# Nanobody substitutions against a HicA family toxin

The surface covered by this nanobody lay on a HicA family toxin from a type II toxin-antitoxin system. It combined helices bearing leucines and charged side chains with two loops, one carrying a pair of glutamates and a phenylalanine, the other a glycine and an isoleucine. All structures and binding effects described here were inferred by computation, and none was measured.

Target sequence: MGALSNVSIAQFRAVLTMLGLRCVRTKGGHEAWQEEGMFRPVIFQTHVDPVPEFIIRSNIRTLGITREEFIRLLNS

Starting binder: EVQLVESGGGLVQPGRSLTLSCAASGFSDEYRRGGWYRQAPGKQRELVAAIDLNGTDYADSVKGRFTISRDNAKNSIYLQMNSLRPEDTALYYCAAMDFSRFEKYWGQGTQVTVSS

The predicted pose of the binder on its target:
């Protein structure tokens, strides 16, 4: 079972919030989330639920954390 | 107790170099993300350089002049500042995330003054 294959938008926003990010832009069905320690935002579409796994993987890289760290936050 | 302590600031002439250090203590061994910020008088704090598992990144104003690095054995991050300019004058802070708590911690700041 892929732990990243069924992450809802609500779960994803919750993880971003735990990491201190806030939504800084909403445009064209996308949200951009960022905190002041990031040069690039996390971006995802708000009409695709659950969030596609490749988007989750890409944003884990943008967040600068491991897959394991992300899964730990999901399960909090 | 988690602590970050900056050092290496000072008064230097334009064109010179400084190395800032940020020593961390009380973090878990899974310290993953750090950054250097600066705040000049009357301005908002800005991110200068960031380091994580995927590499480094920089504000446009310092690219090519500043280099962030990490020594995990010493639990420290560094900022090598070359070709310093008067506009680099600021209080420089380090910040880092404790992975086990996912909390961000700040140092007290170290002053860098670049003036003829």
């Amino acid at each position: 079972m892929g732990a990243l294959s069924n992450v809802s938008i609500a779960q994803f926003r919750a993880v971003l919030t735990m990491l201190g990010l806030r939504c800084v832009r909403t445009k064209g069905g996308h949200e951009a989330w960022q905190e002041e320690g990031m040069f690039r935002p996390v971006i995802f579409q708000t009409h695709v639920d659950p969030v596609p796994e490749f988007i989750i993987r890409s944003n884990i890289r943008t967040l600068g954390i491991t897959r394991e760290e992300f899964i730990r936050l999901l399960n909090s | 107790e988690v602590q970050l302590v900056e050092s290496g600031g000072g008064l230097v002439q334009p064109g010179r170099s400084l190395t800032l250090s940020c020593a961390a203590s009380g973090f878990s061994d899974e310290y993953r993300r750090g950054g250097w910020y600066r705040q000049a008088p009357g301005k908002q704090r800005e991110l200068v350089a960031a380091i994580d598992l995927n590499g480094t990144d920089y504000a446009d104003s310092v690219k090519g002049r500043f280099t962030i690095s990490r020594d995990n054995a010493k639990n420290s991050i560094y900022l090598q500042m070359n070709s310093l300019r008067p506009e680099d004058t600021a209080l420089y802070y380090c910040a880092a995330m404790d992975f086990s708590r996912f909390e961000k911690y700040w140092g007290q700041g170290t002053q860098v003054t670049v003036s003829s």

Numbering runs sequentially along each chain, not by an antibody scheme. Each mutant was compared with the parent sequence, meaning the best design up to that point.

1. The mutant with tyrosine in place of Arg33 was predicted to bind far less avidly than the parent sequence. In CDR1, Arg33 had formed a salt bridge with target Glu35 and a hydrogen bond to the backbone of target Leu63. Tyrosine lacks the positive charge, which may explain why the mutant could not be placed reliably. Arg33 stayed.

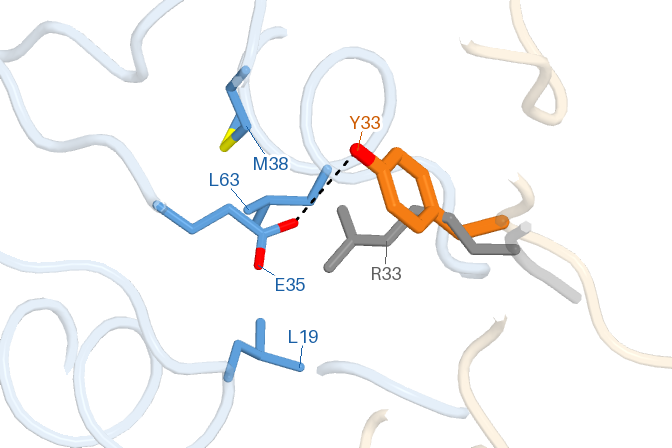
Tyrosine in place of Arg33 near target Glu35 and Leu63, with the old side chain gray, the new one orange and target residues blue. These views use one predicted model apiece and draw its polar contacts as dashes; the text goes by what most predictions agree on, which may be fewer bonds.

2. With tyrosine in place of Leu53, tryptophan in place of Asp57 and glutamine in place of Ser100, predicted binding fell steeply. In CDR2, Leu53 had rested against target Ile65 and Asp57 against target Phe39, while Ser100 in CDR3 grazed target Arg72. No dependable complex emerged. The larger side chains may have crowded the interface, but none could be blamed individually, and none was kept.

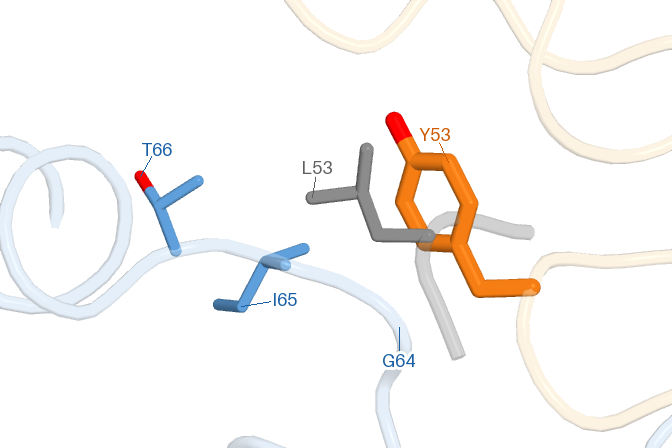
Tyrosine in place of Leu53, with target Gly64, Ile65 and Thr66.

3. Were the binder to take on serine in place of Arg32, proline in place of Arg33 and valine in place of Ala59, the expected result would be a large loss of binding. The CDR1 arginines had paired with target Glu69 and Glu35, respectively, and Ala59 in CDR2 had brushed target Phe39. The mutant had no convincing orientation and was dropped. Losing Arg33 was a plausible cause, given the first mutant, though the other substitutions may have contributed.

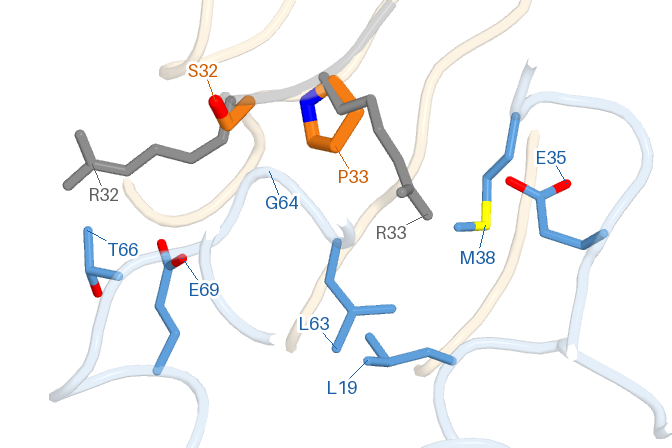
Serine in place of Arg32 and proline in place of Arg33, laid onto the earlier design's pose, with target Glu35, Leu63 and Glu69.

4. Tyrosine in place of Asn54: a better predicted binder. This CDR2 asparagine had hydrogen-bonded to the backbone of target Arg61. Tyrosine instead lay across target Arg61, Gly64 and Ile65 and bonded to the Ile65 backbone. It probably helped by burying more surface while still offering a polar group. This mutant became the parent sequence.

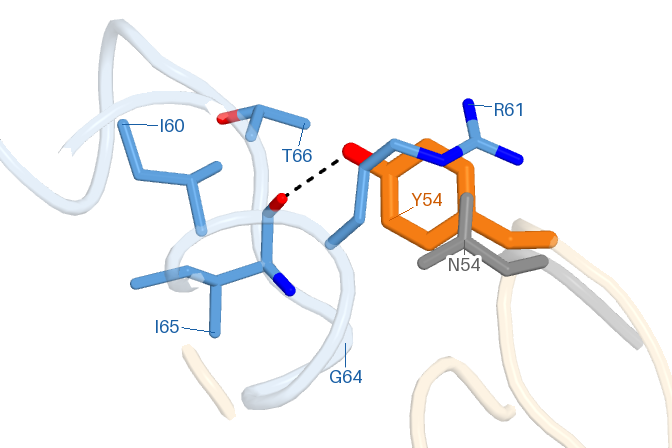
Tyrosine in place of Asn54, with target Arg61, Gly64 and Ile65.

5. After receiving leucine in place of Asp52, the binder was expected to bind far more loosely. Asp52 in CDR2 had sat against target Gly64, whereas the mutant's position was uncertain. Contact with glycine means approaching the polar backbone, which may have suited a bulkier, nonpolar side chain poorly. Leucine was rejected.

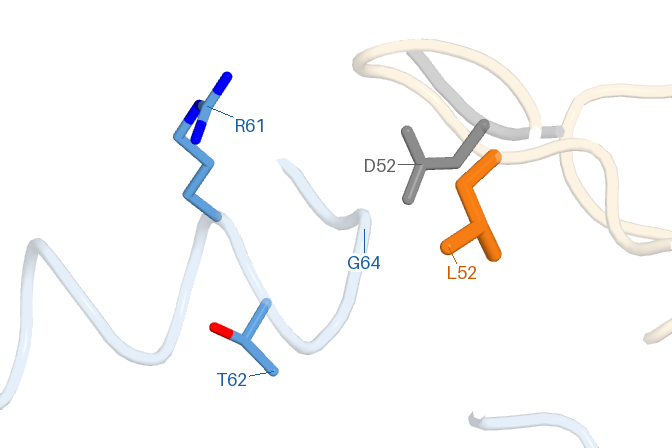
Leucine in place of Asp52, with target Arg61, Thr62 and Gly64.

6. The short version for valine in place of Phe102: better predicted binding. In the parent sequence, this CDR3 phenylalanine had leaned on target Leu73. Valine met target Met18 and Leu19 as well, suggesting that a compact side chain settled more easily into this hydrophobic helical patch. Val102 was carried forward.

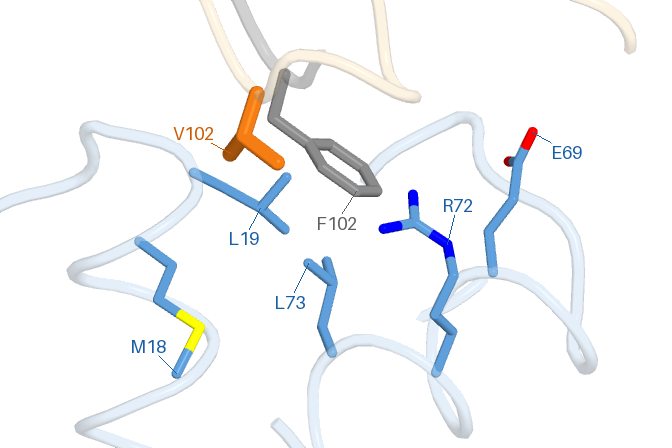
Valine in place of Phe102, with target Met18, Leu19 and Leu73.

7. The mutant with glutamate in place of Tyr54 was computed to bind far less avidly. It could not be positioned with confidence, probably because a flexible, charged side chain was a poor replacement for the ring covering target Arg61, Gly64 and Ile65. Tyr54 stayed.

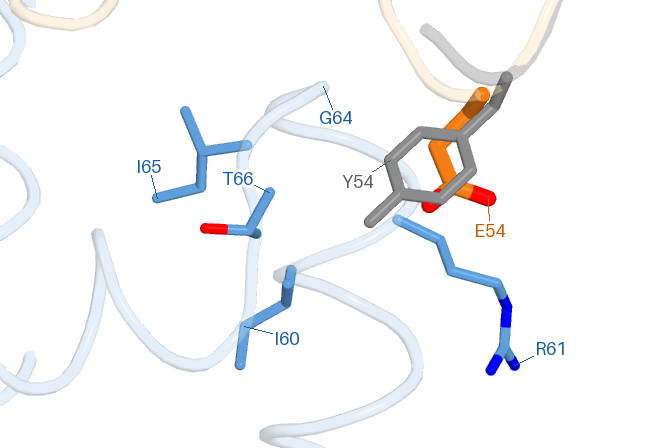
Glutamate in place of Tyr54, with target Arg61, Gly64 and Ile65.

8. With glycine in place of Tyr54, modelled binding fell sharply. Glycine kept no lasting hold on target Arg61, Gly64 or Ile65, and binder Phe99 lost its backbone hydrogen bond to target Arg72. Because glycine added no charge, this pointed to the value of the tyrosine itself, which was retained.

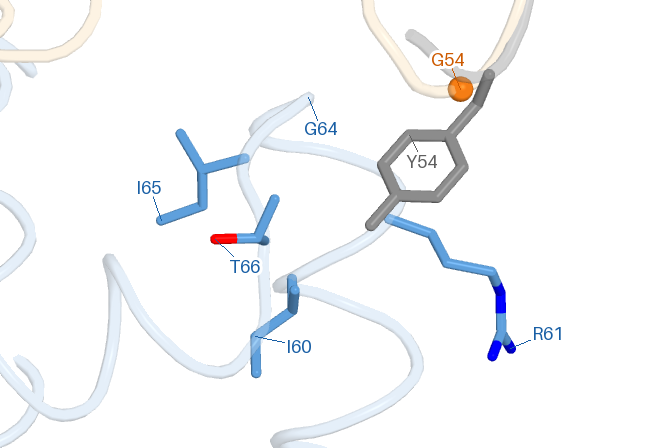
Glycine in place of Tyr54, with target Arg61, Gly64 and Ile65.

9. Were the binder to take on asparagine in place of Asp52, the predicted result would be improved binding. Both residues rested on target Gly64, and binder Tyr37, in the framework, lost its hydrogen bond to the backbone of target Gly37, so the contacts did not explain the gain. Perhaps a neutral polar group of similar size was easier to bury. Asn52 entered the parent sequence.

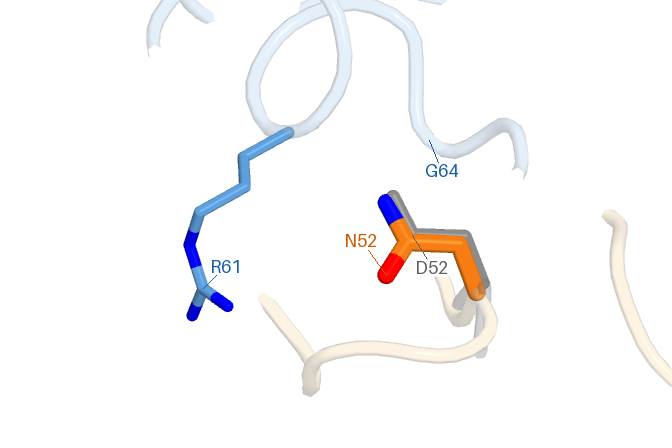
Asparagine in place of Asp52, with target Arg61 and Gly64.

10. Tryptophan in place of Asp57, tryptophan in place of Phe99 and histidine in place of Lys104: a far worse predicted binder. Binder Asp57 had contacted target Phe39. In CDR3, Phe99 had nestled against target Leu19, Ile65 and Glu69, and Lys104 had formed a salt bridge with target Glu35. No reliable complex was obtained, and the effects of added bulk and lost charge could not be separated. All three were discarded.

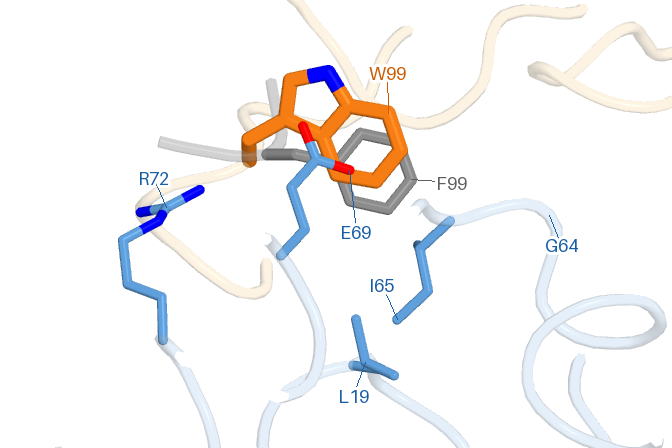
Tryptophan in place of Phe99, with target Leu19, Ile65, Glu69 and Arg72.

11. After receiving valine in place of Asp29, the binder was predicted to bind more loosely. Asp29 in CDR1 had been near the similarly charged target Glu69, but removing that possible repulsion brought no net benefit. Valine found no steady partner, and binder Val102 lost contact with target Leu19, which may have mattered more. The parent sequence stood.

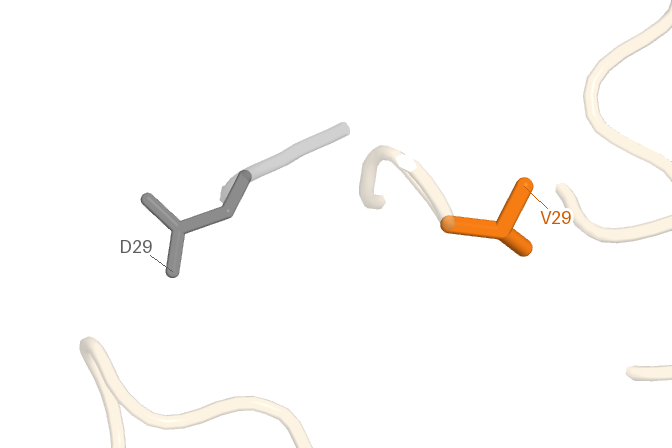
Valine in place of Asp29, with the old binder laid onto the new pose and no target residue close enough to draw.

12. The short version for lysine in place of Phe99: worse expected binding. The ring had engaged target Leu19, Ile65 and Glu69, whereas lysine only skimmed target Glu69 and Arg72 without forming a salt bridge. Binder Met97 and Val102 also parted from target Leu19, suggesting that the ring supported neighbouring CDR3 contacts. Phe99 stayed.

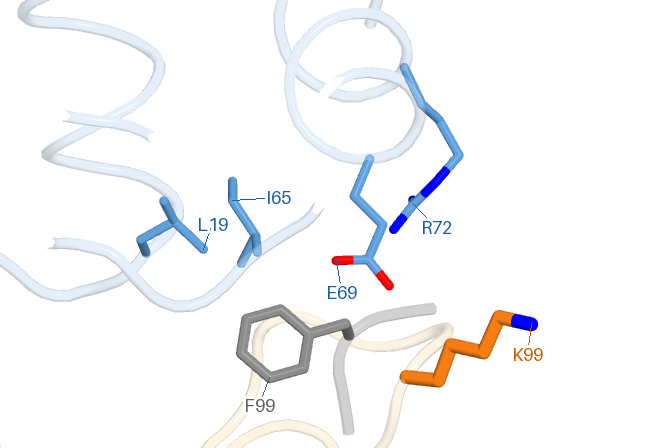
Lysine in place of Phe99, with target Leu19, Ile65, Glu69 and Arg72.

13. The mutant with valine in place of Asp29, glutamine in place of Arg32 and threonine in place of Asn52 was predicted to bind more avidly. Val29 again removed the negative charge near target Glu69. Binder position 32 had no steady contact before or after, and Thr52, like asparagine, sat on target Gly64. Elsewhere, binder Tyr31 and Arg33 gained contacts with target Thr66 and Met38, respectively, and binder Tyr37 regained its bond to target Gly37, while binder Phe99 left target Glu69. Since Val29 alone had fared worse, the gain apparently depended on one or both of its companions. All three were carried forward.

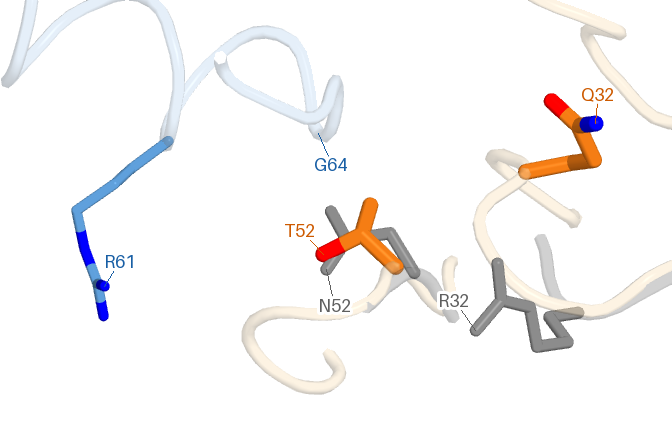
Threonine in place of Asn52 and glutamine in place of Arg32, with target Arg61 and Gly64.

14. With alanine in place of Thr56, valine in place of Met97 and alanine in place of Val102, computed binding stayed about level. Position 56 in CDR2 had no steady contact either way. In CDR3, position 97 exchanged packing against target Leu19 for a glancing contact with target Glu35, and Ala102 kept target Met18 but lost Leu19. The contacts did not explain why this thinner packing was tolerated. The parent sequence was kept.

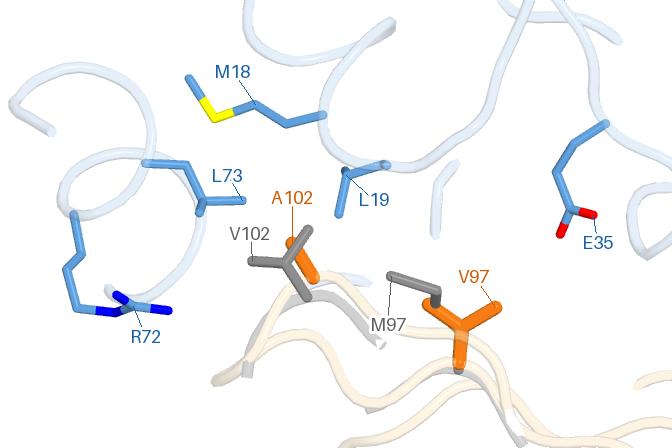
Valine in place of Met97 and alanine in place of Val102, with target Met18, Leu19 and Glu35.

15. Were the binder to take on histidine in place of Ser100, the expected result would be essentially unchanged binding. Histidine preserved this CDR3 position's backbone hydrogen bond to target Arg72, lay against target Glu69 and Arg72, and hydrogen-bonded to that glutamate. The cost of stripping water from these polar groups may have offset the new contacts. Ser100 stayed.

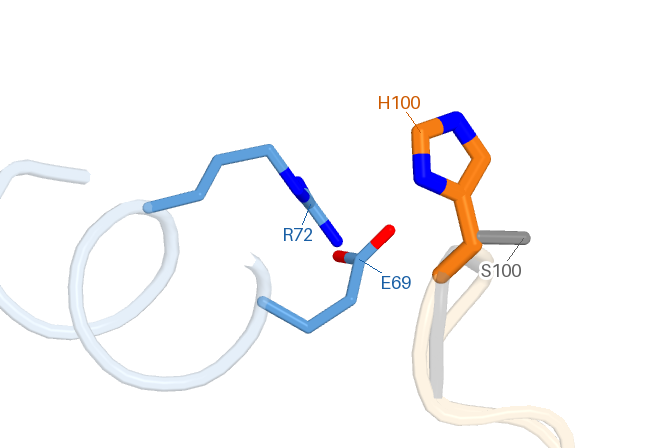
Histidine in place of Ser100, with target Glu69 and Arg72.

16. Threonine in place of Leu53: no appreciable change in predicted binding. In this parent sequence the CDR2 leucine only grazed target Thr66, and threonine touched target Gly64 and Thr66 just as lightly. Neither seemed to contribute much, and Leu53 remained.

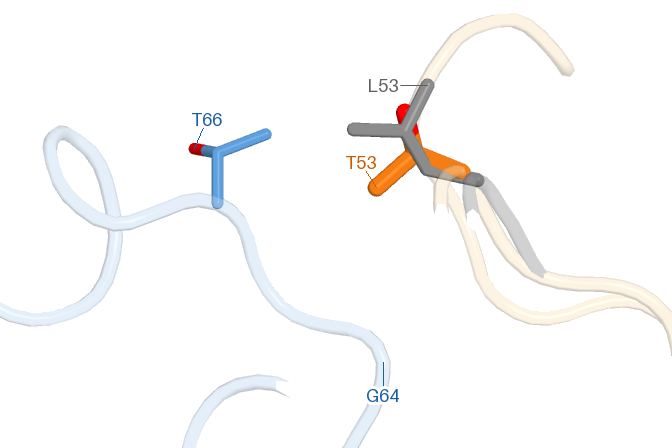
Threonine in place of Leu53, with target Gly64 and Thr66.

17. After receiving valine in place of Phe99, the binder was expected to bind more loosely. Valine kept target Ile65 and the backbone bond to target Arg72, but traded target Leu19 and Gly64 for Glu69. Binder Tyr31, Ser100 and Val102 also lost their respective interactions with target Thr66, Arg72 and Leu19. Hydrophobicity without the ring's reach was apparently insufficient, and Phe99 stayed.

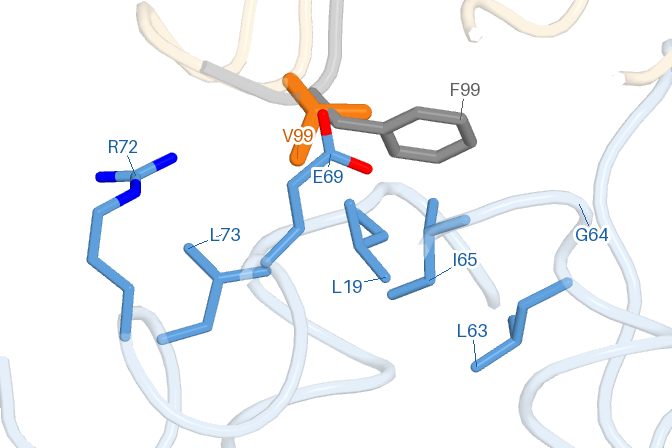
Valine in place of Phe99, with target Leu19, Gly64, Ile65, Glu69 and Arg72.

Mutant 13 ranked best overall, with a confidently modelled interface and far better predicted binding than the start. It differed from the starting binder by Val29, Gln32, Thr52, Tyr54 and Val102.

Final binder: EVQLVESGGGLVQPGRSLTLSCAASGFSVEYQRGGWYRQAPGKQRELVAAITLYGTDYADSVKGRFTISRDNAKNSIYLQMNSLRPEDTALYYCAAMDFSRVEKYWGQGTQVTVSS

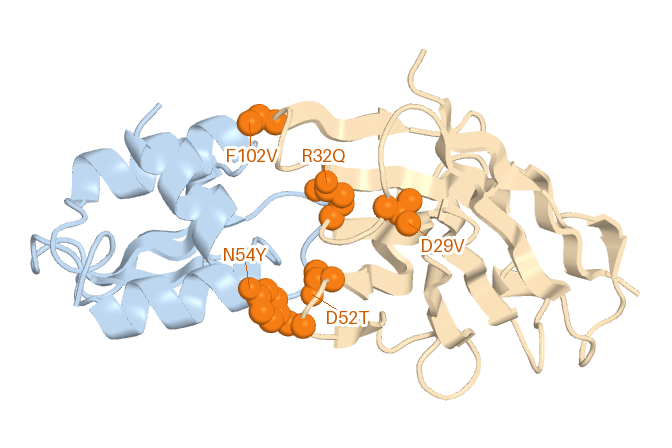
The whole final complex, with the target pale blue, the binder pale orange and side chains that differ from the start as orange spheres.

At the target's acidic loop, the predictions favored a binder with positive side chains: Arg33 and Lys104 facing target Glu35, and Arg45 facing target Glu36. Of these, only Arg33 was tested alone. Binder Tyr37, Leu47, Ala50, Ala59 and Trp106 lined the same loop, and binder Asp57 met target Phe39 and paired with target Arg40. Around target Gly64 and Ile65, the predictions favored tyrosine at binder position 54 and a small, neutral, polar residue at 52. Near target Leu19, they favored phenylalanine at binder position 99 and a compact hydrophobic residue at 102.

They argued against replacing binder Arg33, removing the ring at 54 or 99, putting leucine at 52, or introducing Val29 alone. Both combinations containing tryptophan at 57 also fared badly, though its own effect was never isolated.